Researcher: The target is small ribosomal subunit protein uS11: MAVAKKRKVKKNIPEGIVYIYSTFNNTIVTISDKQGNVVSWCSAGVLGFKGSRKSTPFAAQNALADAAKKAADCGMRKVEVKVKGPGPGREAALRALVSTGFEVSRIYDVTPVPHNGCKPPKRRRV

The starting design is a 65-residue minibinder: HMKERILKILDEQIDIYYDKISFVIEQIFKYQDDEKKQKELIKILKILVSIANELEEKYDEVEAQ

The predicted pose of the binder on its target:
């Protein structure tokens, strides 16, 4: 066919990586393919949670569910998980993730380790 | 009364399972370099979360009566 249909090809991305970035102010979920191309994302802020509510467990659950649904619509079934940051949504996002239909193969904490060797001068607390 | 007692029992069970879930998540990160052990821990996590979700559903059902 010299002119194929304008393909809005349904992406078929059976494997991917789920990134959970959790701060004290927000939880951001990004899902990519194995090459690092973003397939879907969601955050508590995008869902309309405001202020301190963006860091709540409920907001994190909803951000994960939204991003996961979008990725599943692309045919995603198997994921690795990379978790960054100490925020309170970290655990809630993981709970939501294992409740999805994804096969979870690995879960990593990828929070950067601070370089040792320099520290600030010691100060008294007031 | 009976409804309040049932809700209290369910709430206590839910708390117990969330404590177990938190512990398993800590173990998952502790053993993240051991693929076999981590796979076992992830299976356990799925089971615990399933149980907690069922307890949450039962709680909501009783509360709505």
């Amino acid at each position: 066919m010299a002119v194929a249909k304008k393909r809005k090809v349904k992406k078929n991305i059976p494997e991917g990586i789920v990134y959970i970035y959790s701060t004290f102010n927000n939880t951001i979920v990004t899902i990519s393919d194995k090459q690092g191309n973003v397939v879907s994302w969601c955050s508590a802020g995008v869902l309309g949670f405001k202020g301190s509510r963006k860091s709540t467990p409920f907001a994190a659950q909803n951000a994960l569910a939204d991003a996961a649904k979008k990725a599943a619509d692309c045919g995603m079934r198997k994921v690795e998980v990379k978790v960054k940051g100490p925020g309170p949504g970290r655990e809630a996002a993981l709970r939501a993730l294992v409740s999805t239909g994804f096969e979870v193969s690995r879960i990593y904490d990828v929070t950067p380790v601070p370089h040792n060797g320099c520290k600030p001068p010691k100060r008294r607390r007031v | 009364h009976m409804k309040e007692r049932i809700l209290k029992i369910l709430d206590e069970q839910i708390d117990i399972y969330y404590d177990k879930i938190s512990f398993v998540i800590e173990q998952i990160f502790k053993y993240q370099d051991d693929e076999k052990k981590q796979k076992e821990l992830i299976k356990i996590l799925k089971i615990l979360v399933s149980i907690a979700n069922e307890l949450e559903e039962k709680y909501d059902e009783v509360e709505a009566q």

How does it sit?

Modeller: All the structures and binding effects here are computed, not measured. Two binder helices lie across the target. From the first, Ile21, Ser22 and Ile25 meet the target helix bearing Glu91, Leu94 and Arg95, while Phe29 nestles among the target's Val83, Arg90, Leu94, Ile107, Tyr108 and Asp109. The binder's Gln32, in the loop, and Gln38, in the second helix, hydrogen-bond to the target strand spanning Arg106 to Asp109. Further along, its Ile42, Leu45, Lys46 and Val49 cover a patch around the target's Val98 and Val104.

Researcher: Is mutating the binder's Gln38 to Gly and Lys46 to Gly predicted to strengthen or weaken binding?

Modeller: Predicted to weaken it greatly, and the mutant cannot be placed reliably. Gln38's hydrogen bonds to the target's Arg106 and Ile107 backbone need its side chain, as does Lys46's packing against Val98. Glycine may also destabilize the second helix.

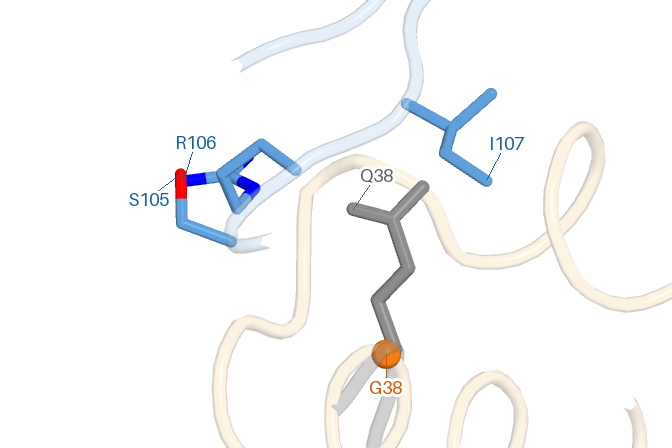
Gln38 to Gly, laid onto the parent's pose near target Ser105, Arg106 and Ile107, with the old side chain gray, the new residue orange and the target blue. In every panel, a dashed line is a polar contact in that particular model; the text counts only contacts that most of the models share.

Researcher: Relative to the parent, our best design so far, would Ile21 to Glu be expected to raise or lower binding?

Modeller: Raise it, most likely, so this becomes the parent. Glu21 still lies against the target's Arg95 and adds a salt bridge, the probable source of the gain. The binder's Asn53 also gains a hydrogen bond to Arg95, while Lys46 eases off the target's Val98.

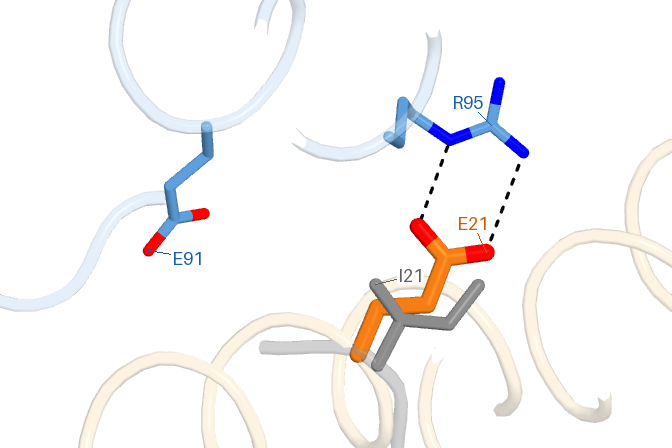
Ile21 to Glu, with target Glu91 and Arg95.

Researcher: True or false: with Asp15 to Trp and Glu35 to Ser, predicted binding falls below the parent's.

Modeller: True, it is predicted to bind less well. In the first helix, Trp15 reaches the target's Lys122, where aspartate had no lasting contact, and Tyr18 meets the target's Arg124. In the second, Ser35 still touches the target's Arg106 but cannot form glutamate's salt bridge. Either mutation could be responsible.

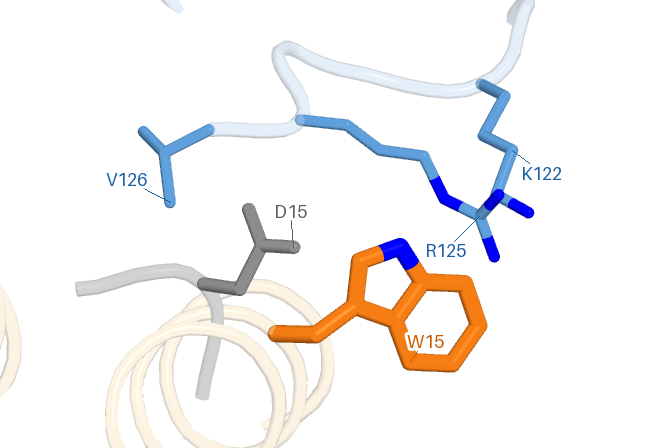
Asp15 to Trp, with target Lys122, Arg125 and Val126.

Researcher: What happens if we go with Glu21 to Gln and Glu56 to Asp?

Modeller: Predicted binding is roughly unchanged, and the parent stays. Gln21 replaces the salt bridge to the target's Arg95 with a hydrogen bond, and the binder's Tyr18 and Asn53 lose contact with that arginine. Position 56 stays off the interface. A neutral polar partner may therefore suffice for Arg95.

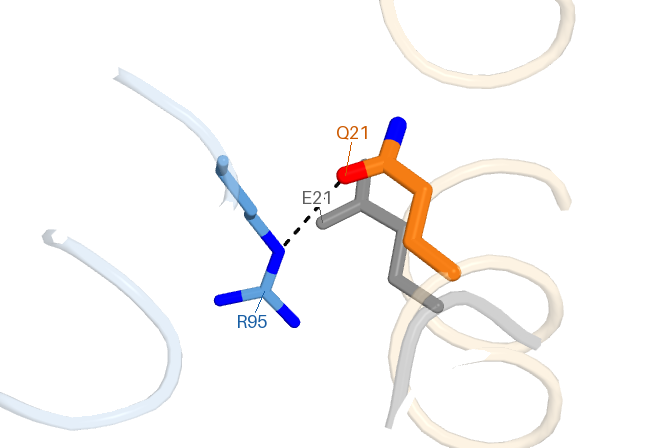
Glu21 to Gln, with target Arg95.

Researcher: Would you keep or drop a mutant with Asp15 to Gln and Glu21 to Ile?

Modeller: Drop it; predicted binding suffers badly. Neither residue at 15 holds the target. Ile21 rests on the target's Arg95 without a salt bridge, and Asn53's bond to that arginine goes, though Lys46 returns to the target's Val98. This undoes the earlier gain, again suggesting that Arg95 prefers a polar partner here.

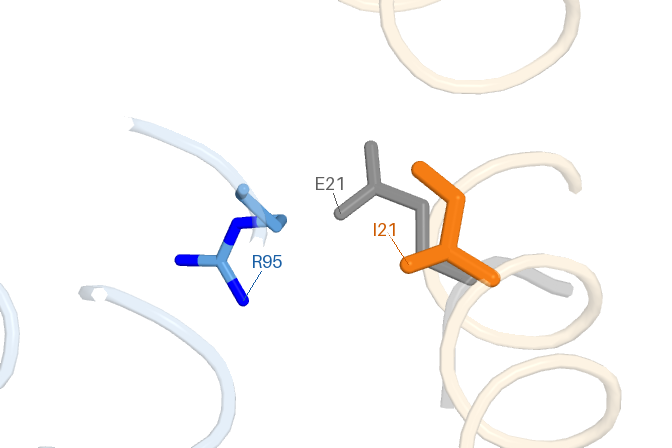
Glu21 to Ile, with target Arg95.

Researcher: Is Glu26 to Ser predicted to strengthen or weaken binding?

Modeller: Neither; predicted binding stays about the same, and the parent stands. This first-helix position makes no stable target contact with either side chain.

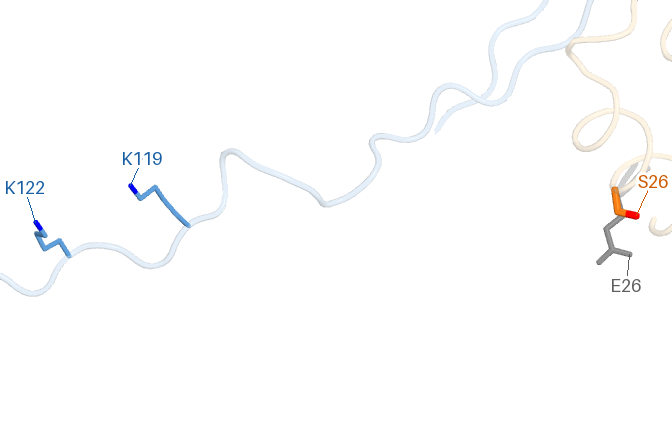
Glu26 to Ser, with target Lys119 and Lys122.

Researcher: Would Glu26 to Ser together with Ala52 to Ser be expected to raise or lower binding?

Modeller: Raise it, most likely, and both carry forward. Ala52, in the second helix, only grazes the target's Arg95, and neither new serine engages the target. Arg95 instead gains hydrogen bonds with the binder's Ser22 and Tyr18 backbone, losing Tyr18's packing and Asn53's bond. Since Ser26 alone is neutral, Ser52 or the pairing seems to help indirectly.

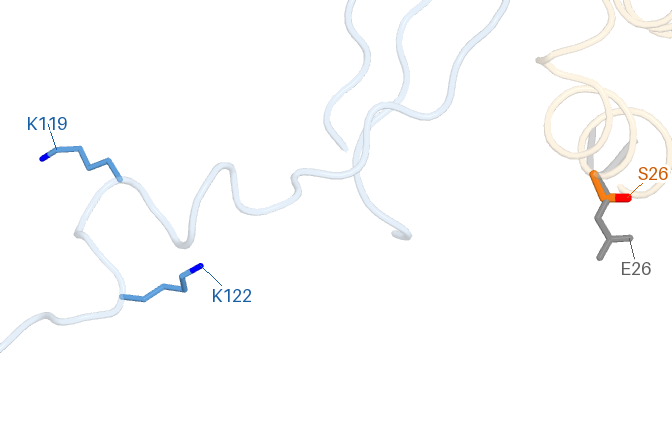
Glu26 to Ser in the double mutant, with target Lys119 and Lys122.

Researcher: True or false: with Ile25 to Met and Phe29 to His, the modelled binder no longer binds as well as the parent.

Modeller: True, it is expected to bind less well. Met25 keeps the target's Glu91 and Leu94 and adds Arg95. His29 hydrogen-bonds to the target's Arg90 and touches Asp109, but gives up Val83, Leu94, Ile107 and Tyr108. A polar ring plausibly suits that largely hydrophobic site poorly, though Met25 may share the blame. Among other shifts, the binder's Ser22 loses its bond to Arg95.

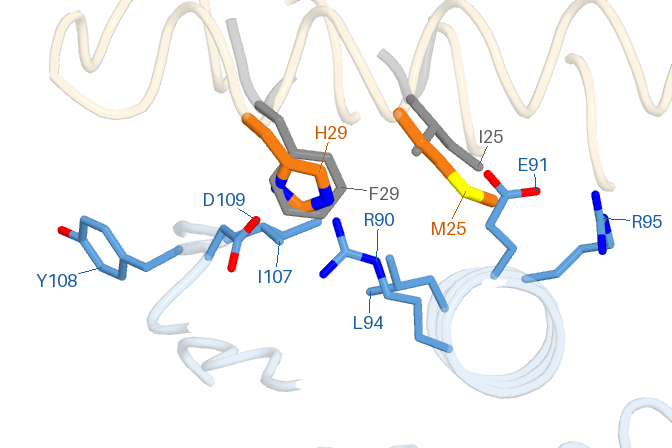
Phe29 to His and Ile25 to Met, with target residues including Arg90, Leu94, Arg95 and Asp109.

Researcher: What happens with Ile42 to Phe and Leu45 to Met?

Modeller: Predicted binding gets much weaker. Phe42 keeps the target's Val104 and Ile107, leaves Arg106 and reaches Leu97 and Val98, while residue 45 moves from Val98 to Arg95. The binder's Glu35 and Gln38 lose their salt bridge and hydrogen bond to Arg106, so the reshaped side chains may unseat the second helix.

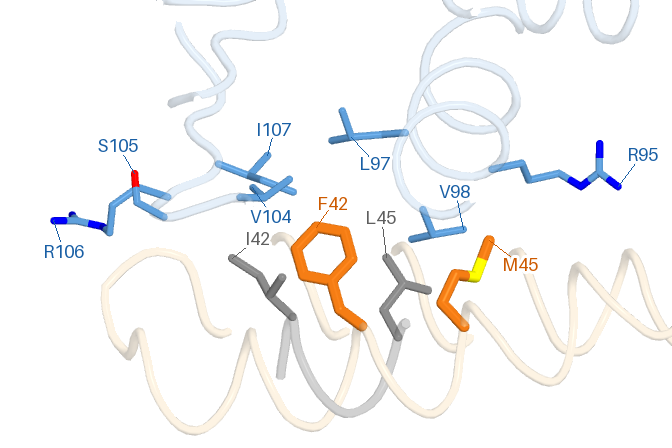
Ile42 to Phe and Leu45 to Met, with target residues including Arg95, Val98, Val104 and Ile107.

Researcher: Would you keep Ile44 to Glu or drop it?

Modeller: Either way; computed binding doesn't shift, so the parent stays. Although it lies in the second helix, position 44 engages the target with neither residue.

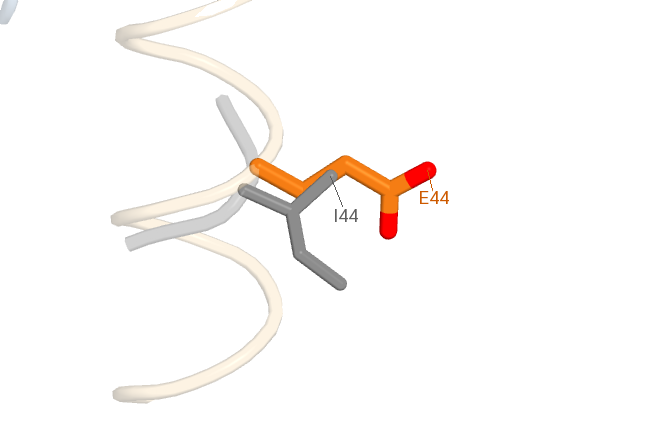
Ile44 to Glu, with no target residue near enough to draw.

Researcher: Are Asp15 to Gln and Asp33 to Tyr together predicted to strengthen or weaken binding?

Modeller: Predicted to strengthen it, and both join the parent. Position 15 remains free of the target, while loop position 33, previously free too, just brushes the target's Arg106. These contacts don't explain the gain. The binder's Glu35 even loses its salt bridge to Arg106, suggesting that bridge is dispensable.

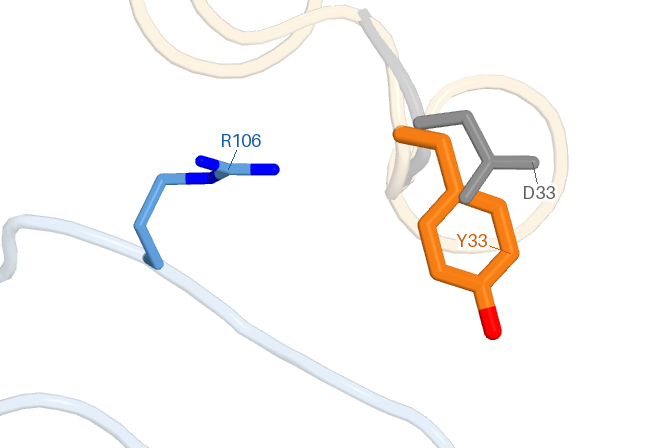
Asp33 to Tyr, with target Arg106.

Researcher: Would you expect Phe29 to Trp with Lys46 to Met to raise or lower binding?

Modeller: Lower it sharply, most likely. Trp29 touches the same target residues as phenylalanine, and Met46 settles on the target's Val98, which lysine only skims. No lost packing accounts for this. The larger ring may fit poorly, or losing lysine may matter.

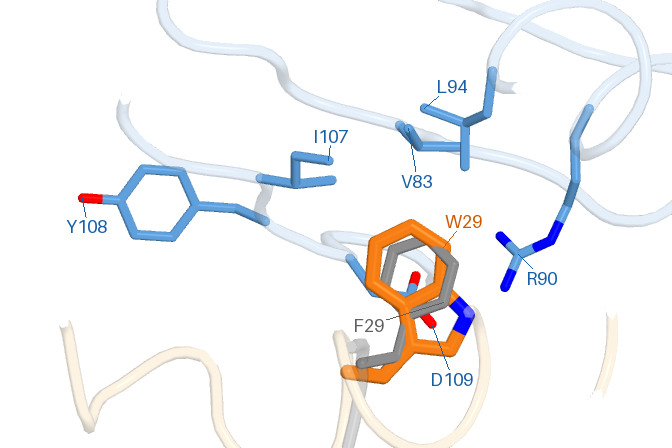
Phe29 to Trp, with target Val83, Arg90, Leu94 and Ile107 through Asp109.

Researcher: True or false: with Gln38 to Leu and Val49 to Ser, predicted binding falls short of the parent's.

Modeller: True, it is predicted to bind far less well, with no trustworthy bound arrangement. Leucine cannot make glutamine's hydrogen bonds to the target strand, and serine offers less nonpolar surface where Val49 meets the target's Arg95 and Val98. Either loss could loosen the second helix.

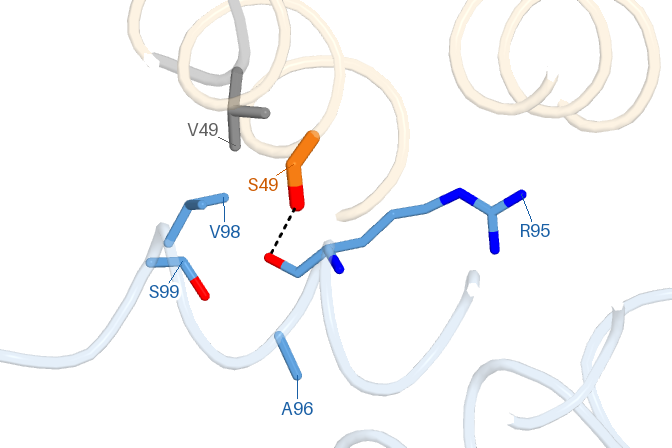
Val49 to Ser, with target Arg95, Ala96, Val98 and Ser99.

Researcher: What happens if we take Tyr18 to Ala and Gln32 to Asp?

Modeller: Modelled binding gets weaker. Both positions keep their backbone hydrogen bonds, to the target's Arg95 and Arg106 respectively. But Asp32 loses glutamine's contact with the target's Tyr108 and its bond to the Asp109 backbone, and the binder's Ile25 leaves the target's Leu94. Aspartate may be too short or unwelcome beside another acid, though removing Tyr18's ring could also contribute.

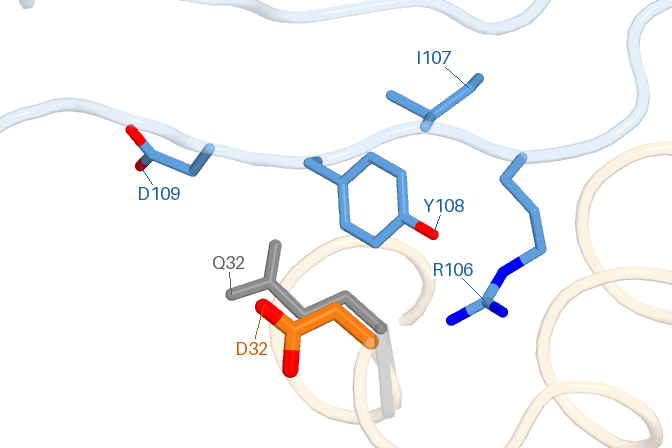
Gln32 to Asp, with target Arg106 through Asp109.

Researcher: Keep or drop Ser22 to Asn with Lys46 to Leu?

Modeller: Drop it; predicted binding suffers heavily. Asn22 retains the hydrogen bond to the target's Arg95 but merely touches Glu91, which serine also bonds, and Tyr18's backbone lets go of Arg95. Leu46 sits more firmly than lysine on the target's Val98. A disturbed polar network is a plausible cause, but the two mutations aren't separated.

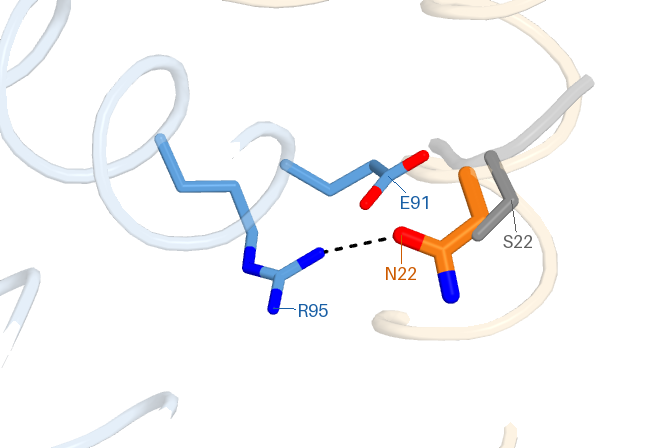
Ser22 to Asn, with target Glu91 and Arg95.

Researcher: Is Gln38 to His with Val49 to Asp predicted to strengthen or weaken binding?

Modeller: Predicted to weaken it severely, leaving the binder's placement uncertain. Histidine may not reproduce glutamine's bonding geometry at the target's Arg106 and Ile107. Aspartate would put a charge against the target's hydrophobic Val98, which could be costly even with Arg95 nearby.

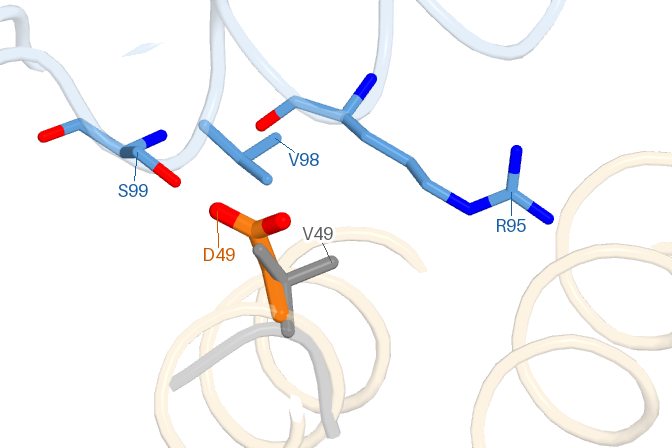
Val49 to Asp, laid onto the parent's pose near target Arg95, Val98 and Ser99.

Researcher: Would Gln32 to Tyr be expected to raise or lower binding?

Modeller: Lower it, most likely. The backbone bond to the target's Arg106 survives, but the contacts with Tyr108 and Asp109 vanish, as with aspartate. New contacts from the binder's Glu35 and Ile42 to Arg106 don't compensate. This lone mutation suggests that glutamine's reach and amide matter here.

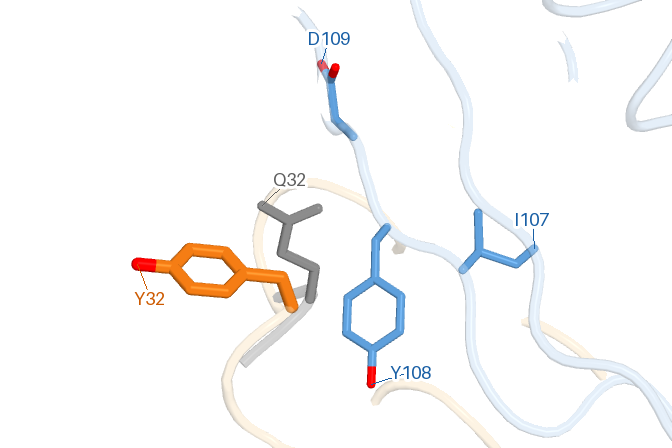
Gln32 to Tyr, with target Ile107, Tyr108 and Asp109.

Researcher: Which design comes out best?

Modeller: The one carrying Asp15 to Gln, Ile21 to Glu, Glu26 to Ser, Asp33 to Tyr and Ala52 to Ser. It is predicted to bind far better than the start, with a confidently modelled interface: HMKERILKILDEQIQIYYDKESFVISQIFKYQYDEKKQKELIKILKILVSISNELEEKYDEVEAQ

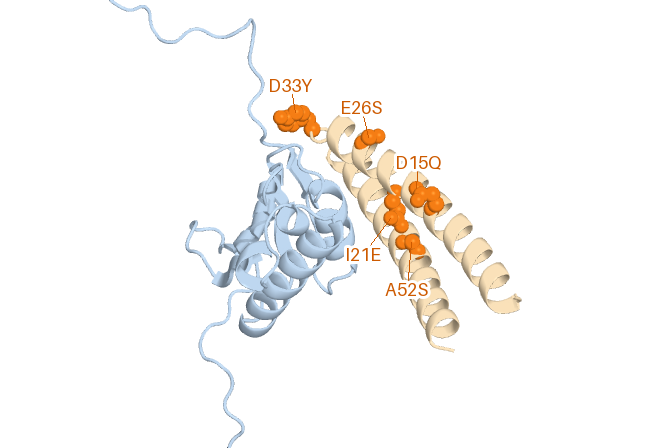
The final complex, with the target pale blue, the binder pale orange and side chains that differ from the start as orange spheres.

Researcher: So what does this target want from a binder?

Modeller: The predictions favor a hydrophobic center flanked by polar partners. In the center, the binder's Phe29 fits between the target's helix and strands, while Ile25, Ile28, Ile42, Leu45 and Val49 cover the target's Leu94, Val98, Val104 and Ile107. At one edge, the target's Arg95 favors glutamate, or apparently glutamine, at binder position 21, with a small Ser22 bonding to both Arg95 and Glu91. At the other, the binder's Gln32 and Gln38 offer amides to the target strand's backbone.

The predictions argue against isoleucine at 21 and against replacing Gln32. They also disfavor mutants that replace Gln38 or Lys46, change the ring at 29, enlarge 22 or 42, or make 49 polar, though that evidence comes from paired mutations. Extra contacts alone don't ensure better predicted binding, especially when existing hydrogen bonds are lost along the way.